Q: An arginine in the loop near the target's N-terminus marks one end of this binding site. The target is a response regulator receiver protein from Natrinema versiforme, and the binder is a 67-residue minibinder.

Target sequence: MYKRQGRTALEQLSESIDVVLLDRHMPDITGDRVLEEIRAAGYDCWVIMVTAVDPGLDIVELDLDDYVTKPVTRAQLTRIIENLRVQSRYGDGDRRELESLSNKMETLEDEHSVEELTETEGYQRLESELKDLSDSLLEDIDE

Starting binder sequence: SLKYVEPLKEKDLSPEDKELLRWVKELAKEGNVIAFLILGGTMIEVYPDKDDPNKAIINIFRIEEEN

The predicted pose of the binder on its target:
């Protein structure tokens, strides 16, 4: 039986959801709004925005894990799912976070100049987080 | 906030969304992965059937933003 209440769609998300493919530009609701509600509810599932629109600088503040331009290919999906399995199988949340940061930065770098990005406080923060996490992971691997 | 409106069926999806769903169903079974798709106002939950590893369970809903 399905309940119809205010946040009923989000109540269908379980803590065991591994991945969400989320269209950014939908007729009745934006993907950005849906993403905000997912994260406000406390879910840390892997969210991939799927859209025909190139990303702007605004994505620095979005808590997404990857950004894929339509059309999505089977090879892209296979790679994404396989990476999630490896991360889950080896219990490496830090590698998962590193992948998330790297995806977002690569997305921005593909669409924006280095000068523009280096003047963006959000991008500067992402760079620092990536460096700190990368340094931490190298220390663990040294064993 | 988001609300459920009415269920949809697979055949009501666009050709591109049908293809994406087909791939996700196969990958979810092979990878034992639970996936959630929100495409064009349609919410699709895909997960492997715990009783039959050759099946995937699919729930399809239409969603709308509450006024």
């Amino acid at each position: 039986m399905y309940k119809r209440q205010g946040r009923t769609a989000l109540e269908q998300l379980s803590e065991s959801i591994d991945v969400v493919l989320l269209d950014r530009h939908m007729p009745d609701i934006t993907g950005d709004r849906v993403l905000e509600e997912i994260r406000a509810a406390g879910y840390d599932c892997w969210v991939i925005m799927v859209t025909a629109v190139d990303p702007g600088l605004d994505i620095v503040e979005l808590d997404l894990d990857d950004y894929v331009t339509k059309p999505v290919t089977r090879a892209q999906l296979t790679r994404i799912i396989e990476n999630l399995r490896v991360q889950s199988r080896y219990g490496d949340g830090d590698r998962r976070e590193l992948e998330s940061l790297s995806n977002k930065m690569e997305t921005l770098e593909d669409e924006h100049s280095v000068e523009e990005l280096t003047e963006t406080e959000g991008y500067q923060r992402l760079e620092s987080e990536l460096k700190d996490l990368s340094d931490s992971l190298l220390e663990d691997i040294d064993e | 906030s988001l609300k459920y409106v009415e269920p949809l069926k697979e055949k009501d999806l666009s050709p591109e969304d049908k293809e994406l769903l087909r791939w996700v169903k196969e990958l979810a079974k092979e990878g034992n992965v639970i996936a959630f798709l929100i495409l064009g106002g349609t919410m699709i939950e895909v997960y492997p059937d715990k009783d039959d590893p050759n099946k995937a369970i699919i729930n399809i809903f239409r969603i709308e933003e509450e006024n």

How do they fit together?

A: The binder's second strand pairs with the target backbone from Asp18 to Asp23, its helix lies against target Leu77 and Ile81, and its Tyr4 meets that arginine, Arg4. Every structure and binding effect here is a computer prediction, with nothing measured.

Q: Each candidate is compared with the parent sequence, meaning the best binder so far. What does p.Leu20Val/p.Ile38Leu do?

A: The predicted effect is neutral, so the parent sequence stays. In the binder's helix, the shorter Val20 only grazes target Leu77, where leucine rests against it. On the second strand, Leu38 preserves the backbone hydrogen bonds to target Leu21 and Asp23 and the packing against Leu22 and Met26.

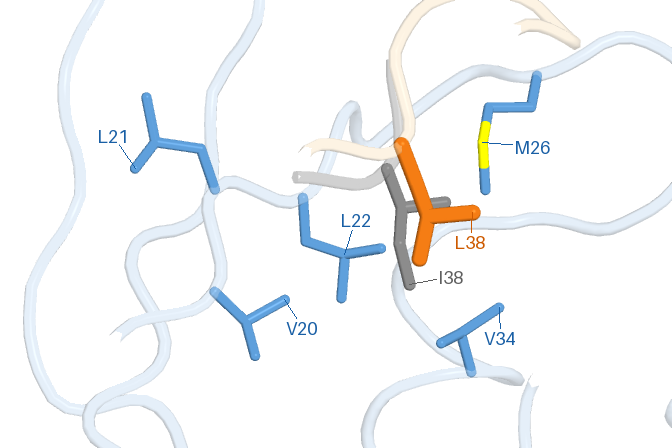
Binder p.Ile38Leu near target Leu21, Leu22 and Met26, with the old side chain gray, the new one orange and target residues blue. The close-ups each come from a single predicted structure, whose polar contacts are dashed; the description keeps to bonds found in a majority of the models.

Q: And p.Met43Val?

A: It is neutral in the predictions and is not kept. Met43, on the binder's third strand, touches target Ala9 and Gln12, while valine finds no lasting partner, so those contacts seem dispensable.

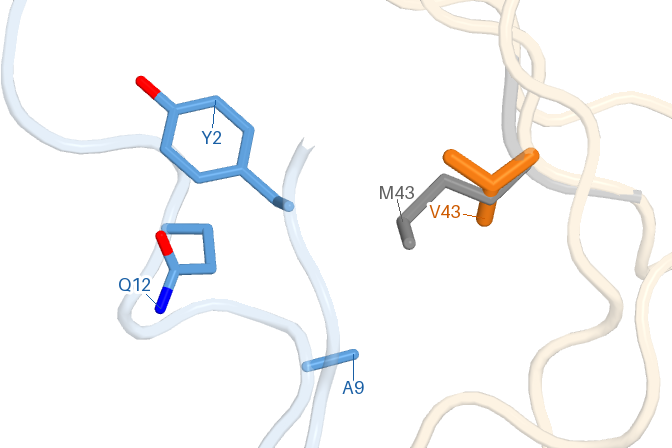
Binder p.Met43Val with target Tyr2, Ala9 and Gln12.

Q: How does p.Tyr4Phe/p.Ala35Glu fare?

A: The predicted effect is negative, and both are dropped. In the parent sequence, Tyr4 lies against target Arg4 and Ala35 brushes target Val19, but this candidate cannot be placed reliably. A charge beside nonpolar Val19 may be costly, although neither substitution is tested alone.

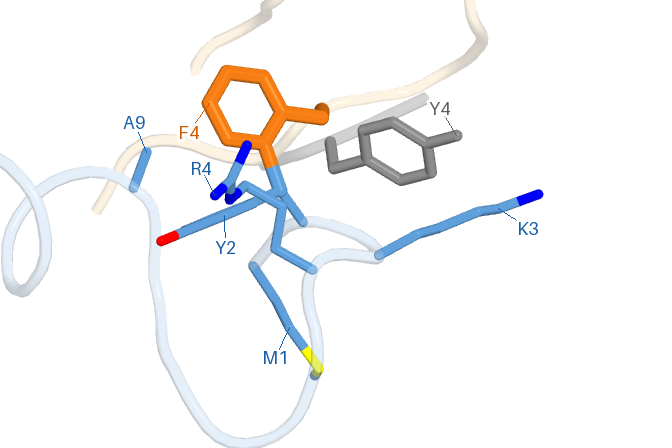
Binder p.Tyr4Phe with target Lys3, Arg4 and Ala9.

Q: What about p.Ser1His/p.Phe36Asn?

A: The computed result is essentially unchanged, and neither is adopted. Binder His1 gains a hydrogen bond from its backbone to target Glu37. Asn36, on the second strand, loses phenylalanine's contact with target Gln12 but retains Leu13, Ile17, Val20 and the strand pairing. The aromatic ring appears unnecessary.

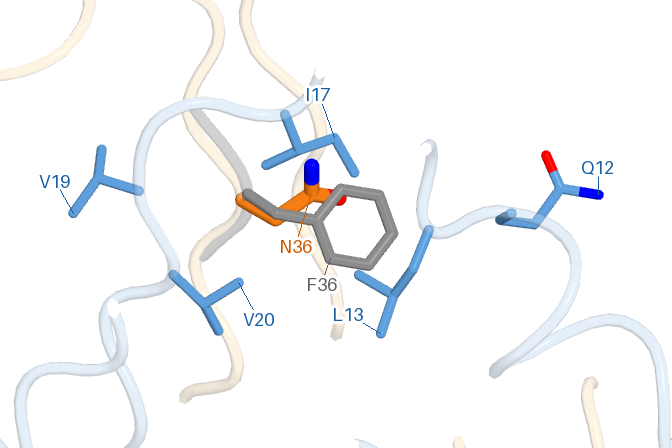
Binder p.Phe36Asn with target Gln12, Leu13, Ile17 and Val20.

Q: And p.Phe36Met, at the same position?

A: Its predicted effect is strongly positive, and this becomes the parent sequence. Binder Met36 keeps the backbone bonds to target Val19 and Leu21 and nestles against Leu13 and Ile17. A flexible, nonpolar chain may suit this hydrophobic patch better than a rigid ring or a polar amide, though no added contact explains so large a gain.

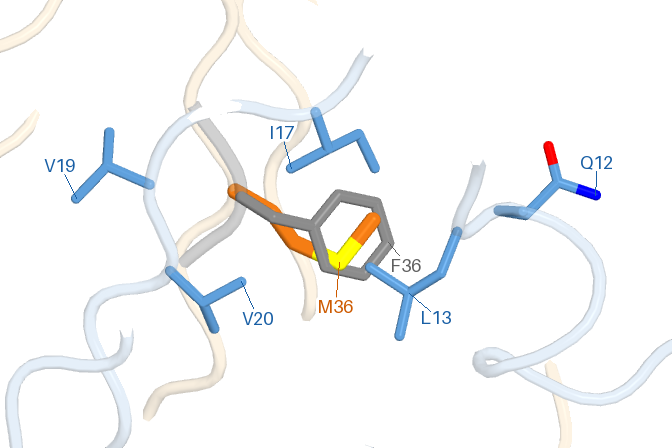
Binder p.Phe36Met with target Leu13, Ile17 and Val19.

Q: What happens with p.Leu20Arg?

A: The prediction is strongly negative, so leucine stays. In the current parent sequence, Leu20 sits among target Leu21, Val72 and Leu77, while arginine leaves no trustworthy model of the complex. A long, charged side chain probably fits poorly in that nonpolar space.

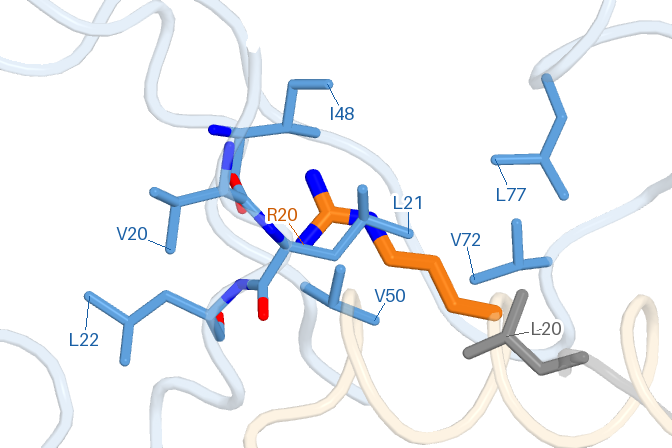
Binder p.Leu20Arg, overlaid on the parent's pose, with target Leu21, Val72 and Leu77.

Q: How about p.Lys3Arg/p.Phe61Trp?

A: This pair has a positive predicted effect, and both are carried forward. On the binder's fourth strand, Trp61 rests against target Arg4, which phenylalanine hardly reaches. Binder Arg3, like lysine, only skims the target's N-terminal loop. A broad indole ring suits an arginine neighbor, but the credit belongs to the pair.

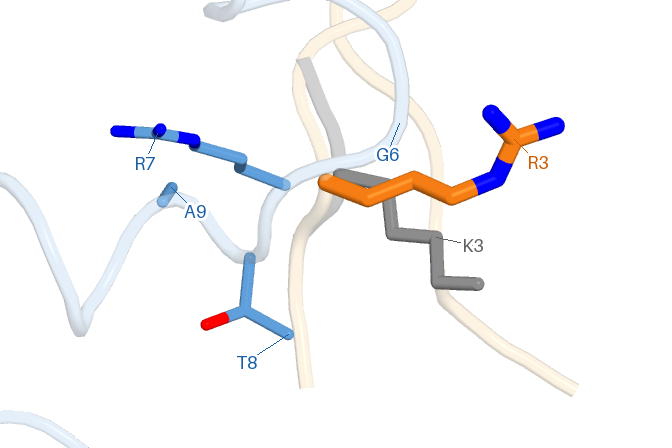
Binder p.Lys3Arg with target Gly6, Arg7, Thr8 and Ala9.

Q: What does p.Gly31Phe do?

A: Its computed effect is neutral, and glycine remains. At the end of the binder's helix, Gly31 scarcely meets target Arg85. Phenylalanine covers target Ile81, Glu82 and Arg85 and adds a backbone hydrogen bond to Arg85, yet the extra contact brings no advantage.

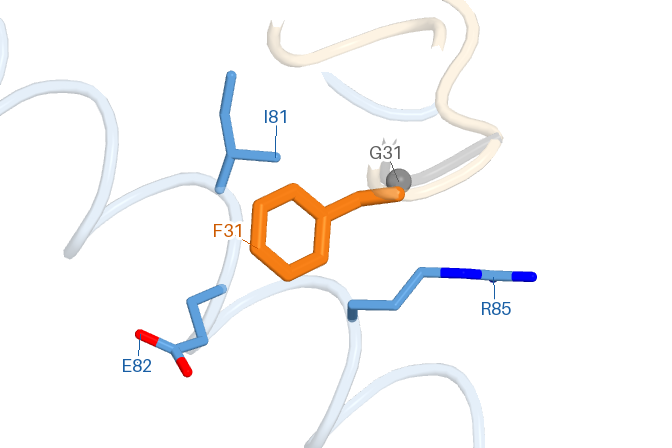
Binder p.Gly31Phe with target Ile81, Glu82 and Arg85.

Q: And the combination p.Arg3Lys/p.Gly31Phe?

A: The prediction shows no real change, so the parent sequence holds. Binder Phe31 covers the same patch, while Lys3 only brushes target Ala9. The binder also loses Tyr4's backbone bond to target Arg7 and Trp61's packing against target Arg4, so gains and losses may cancel.

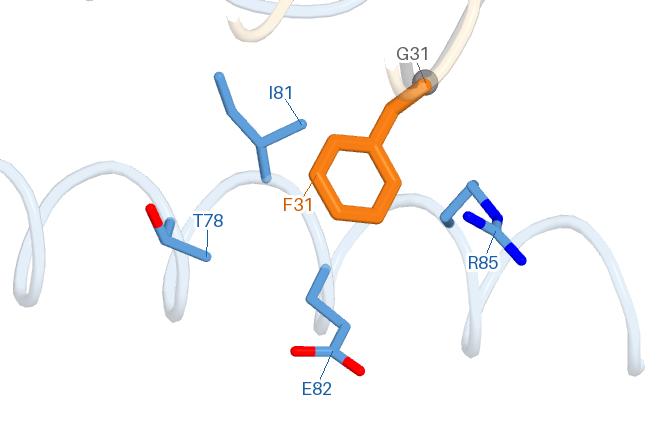
Binder p.Gly31Phe with target Thr78, Ile81, Glu82 and Arg85.

Q: What comes of p.Asp17Thr/p.Glu65Tyr?

A: The predicted effect is positive, and both join the parent sequence. Binder position 17 has no stable target contact before or after. On the fourth strand, Tyr65 trades glutamate's salt bridge with target Arg33 for packing across Arg33 and Glu37 and a hydrogen bond to Glu37, while still touching Ile29. A ring with a polar tip plausibly suits this mixed surface, though Thr17 may contribute indirectly.

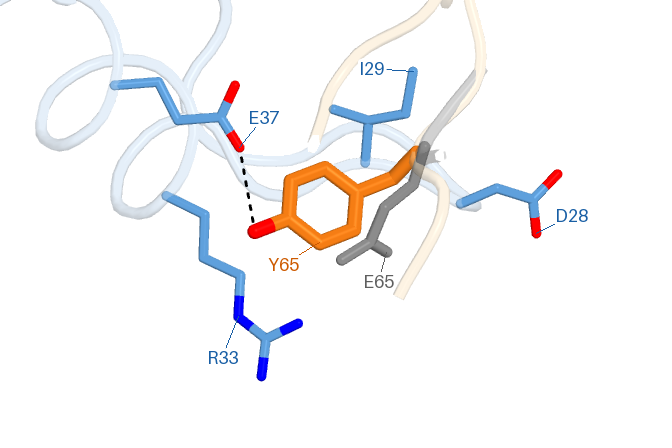
Binder p.Glu65Tyr with target Ile29, Arg33 and Glu37.

Q: How does p.Gly31Phe do in this background?

A: Again the modelled effect is neutral, and it is left out. Where glycine makes glancing contact, the ring lies on target Ile81, Glu82 and Arg85, and binder Val33 now reaches Arg85 too. Covering more surface is evidently not enough.

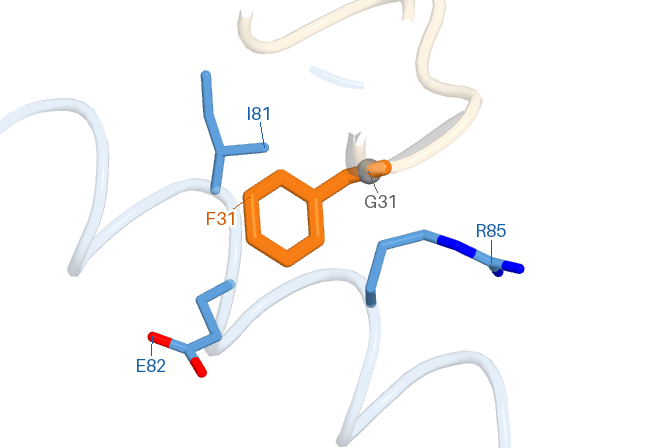
Binder p.Gly31Phe beside target Ile81, Glu82 and Arg85.

Q: What about p.Leu20Ser/p.Leu27Ile?

A: They come out neutral in the prediction and are not retained. Binder Ser20 lets go of target Leu21 and Val72, while Ile27 keeps target Leu77 but swaps Thr78 and Ile81 for Ile80. Binder Trp23 moves from target Thr73 and Arg74 onto Leu21, Val50 and Val72, perhaps filling the space that leucine vacates.

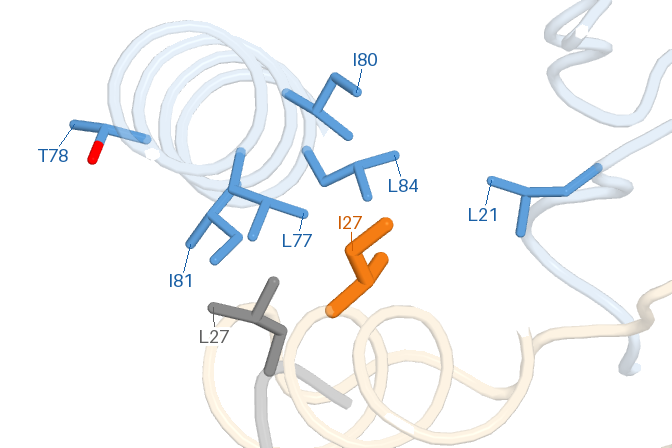
Binder p.Leu27Ile with target Leu77, Thr78, Ile80 and Ile81.

Q: And p.Val5Glu/p.Ala35Gly?

A: A strongly negative predicted effect rules this candidate out. Binder Glu5 loses valine's backbone hydrogen bond to target Gln5, and neighboring Tyr4 loses its hold on target Arg4 and Gly6. Binder Gly35 still brushes target Val19, but glycine may loosen the second strand. Either substitution could be responsible.

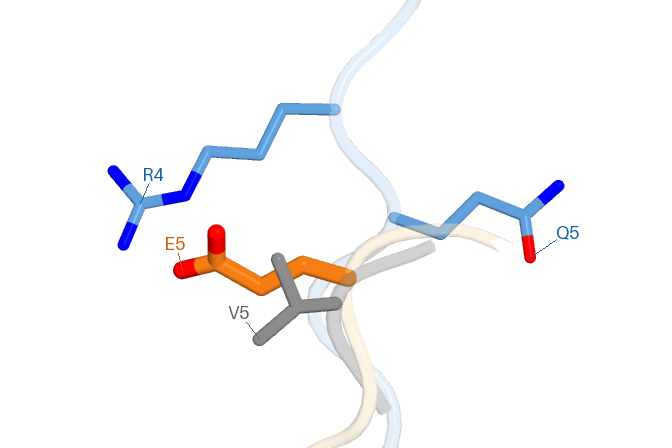
Binder p.Val5Glu with target Arg4 and Gln5.

Q: How does p.Leu2Ile/p.Leu20Tyr compare?

A: The computed effect is strongly negative, and neither is kept. The binder shifts on the target. Its position 2 gives up target Ala9, Ile29 and Val34, its position 20 leaves target Leu21 and Val72, and its Tyr4 releases target Arg4. Tyrosine may be too bulky at 20, but the branched Ile2 could also disturb the fit.

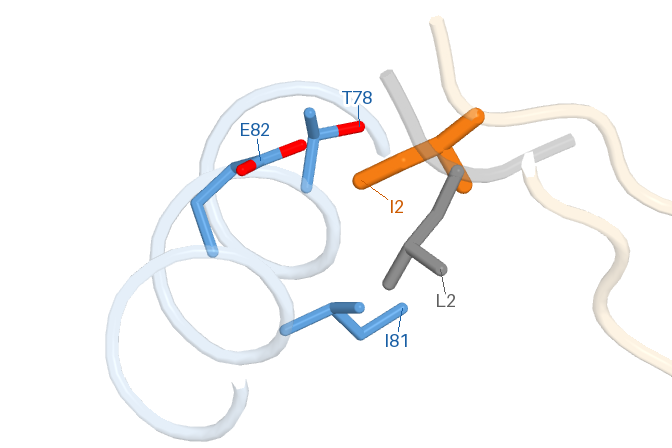
Binder p.Leu2Ile, with the old binder overlaid on the new pose, near target Thr78, Ile81 and Glu82.

Q: What does p.Tyr4Met do?

A: Its predicted effect is negligible, so tyrosine stays. Binder Met4 loses the contacts with target Arg4 but keeps the backbone bonds to Gly6 and Arg7 and leans on Arg7 and Gln12. Backbone pairing may matter more here than the ring.

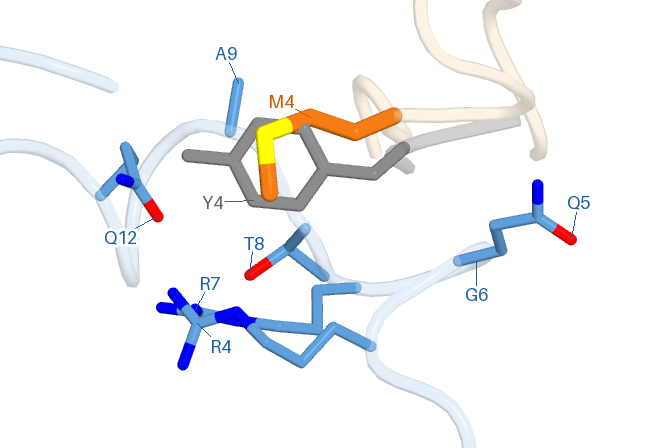
Binder p.Tyr4Met with target Arg4, Gly6, Arg7 and Gln12.

Q: And p.Glu26Gln/p.Ala35Leu?

A: The prediction is neutral, leaving the parent sequence in place. Binder position 26 only grazes target Arg74 with either side chain. Binder Leu35 meets target Val19 more fully than alanine does, so a larger nonpolar residue seems tolerated there.

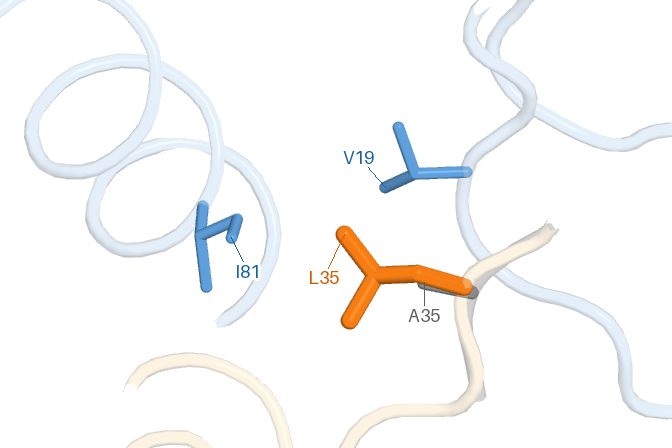
Binder p.Ala35Leu with target Val19 and Ile81.

Q: What about p.Tyr47Ala/p.Lys50Phe?

A: No appreciable effect is predicted, and the pair is set aside. On the binder's third strand, Ala47 gives up tyrosine's packing against target Glu15, and Phe50 in the following loop loses lysine's faint contact with it. That edge appears to contribute little.

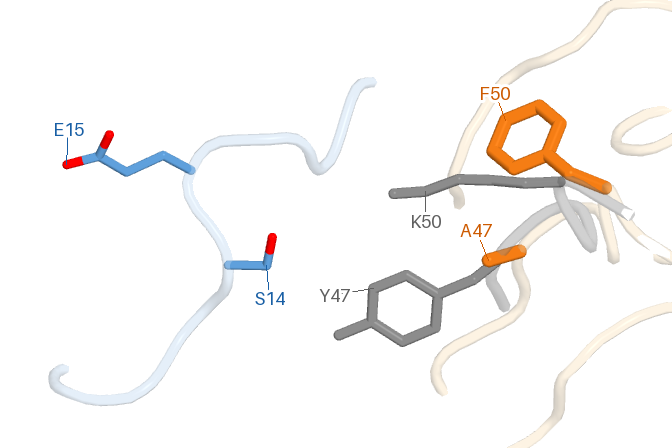
Binder p.Tyr47Ala/p.Lys50Phe with target Ser14 and Glu15.

Q: Which candidate ranks best overall?

A: It is the one carrying p.Lys3Arg/p.Asp17Thr/p.Phe36Met/p.Phe61Trp/p.Glu65Tyr. Relative to the start, the predicted effect is strongly positive, and its interface is modelled with confidence.

Final binder sequence: SLRYVEPLKEKDLSPETKELLRWVKELAKEGNVIAMLILGGTMIEVYPDKDDPNKAIINIWRIEYEN

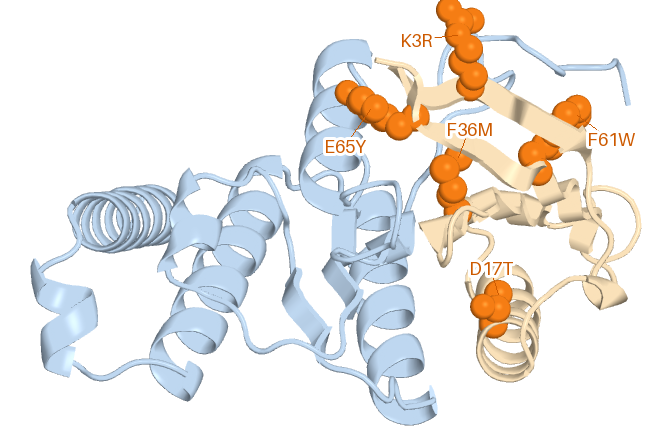
The whole final complex, with the target pale blue, the binder pale orange and side chains that differ from the start as orange spheres.

Q: So what does this target want from a binder?

A: The predictions favor a strand in which binder Ile34, Met36 and Ile38 pair with the target backbone from Asp18 to Asp23 and supply nonpolar side chains. Methionine at 36, against target Leu13 and Ile17, is the clearest single preference. Alongside, binder Leu20, Trp23 and Leu27 present a hydrophobic helix face to the region around target Leu77, and binder residues 2 to 5 hold the target's N-terminal loop, largely through backbone bonds.

They also favor aromatic residues on the binder's fourth strand, Trp61 by target Arg4 and Tyr65 by target Arg33 and Glu37, though each arrives with a second substitution. Extra bulk at binder position 31 earns nothing, and positions 43 and 47 tolerate smaller side chains. The predictions argue against arginine at binder position 20 and, less certainly because they come in pairs, against Tyr20, Ile2, Glu5, and glutamate or glycine at 35.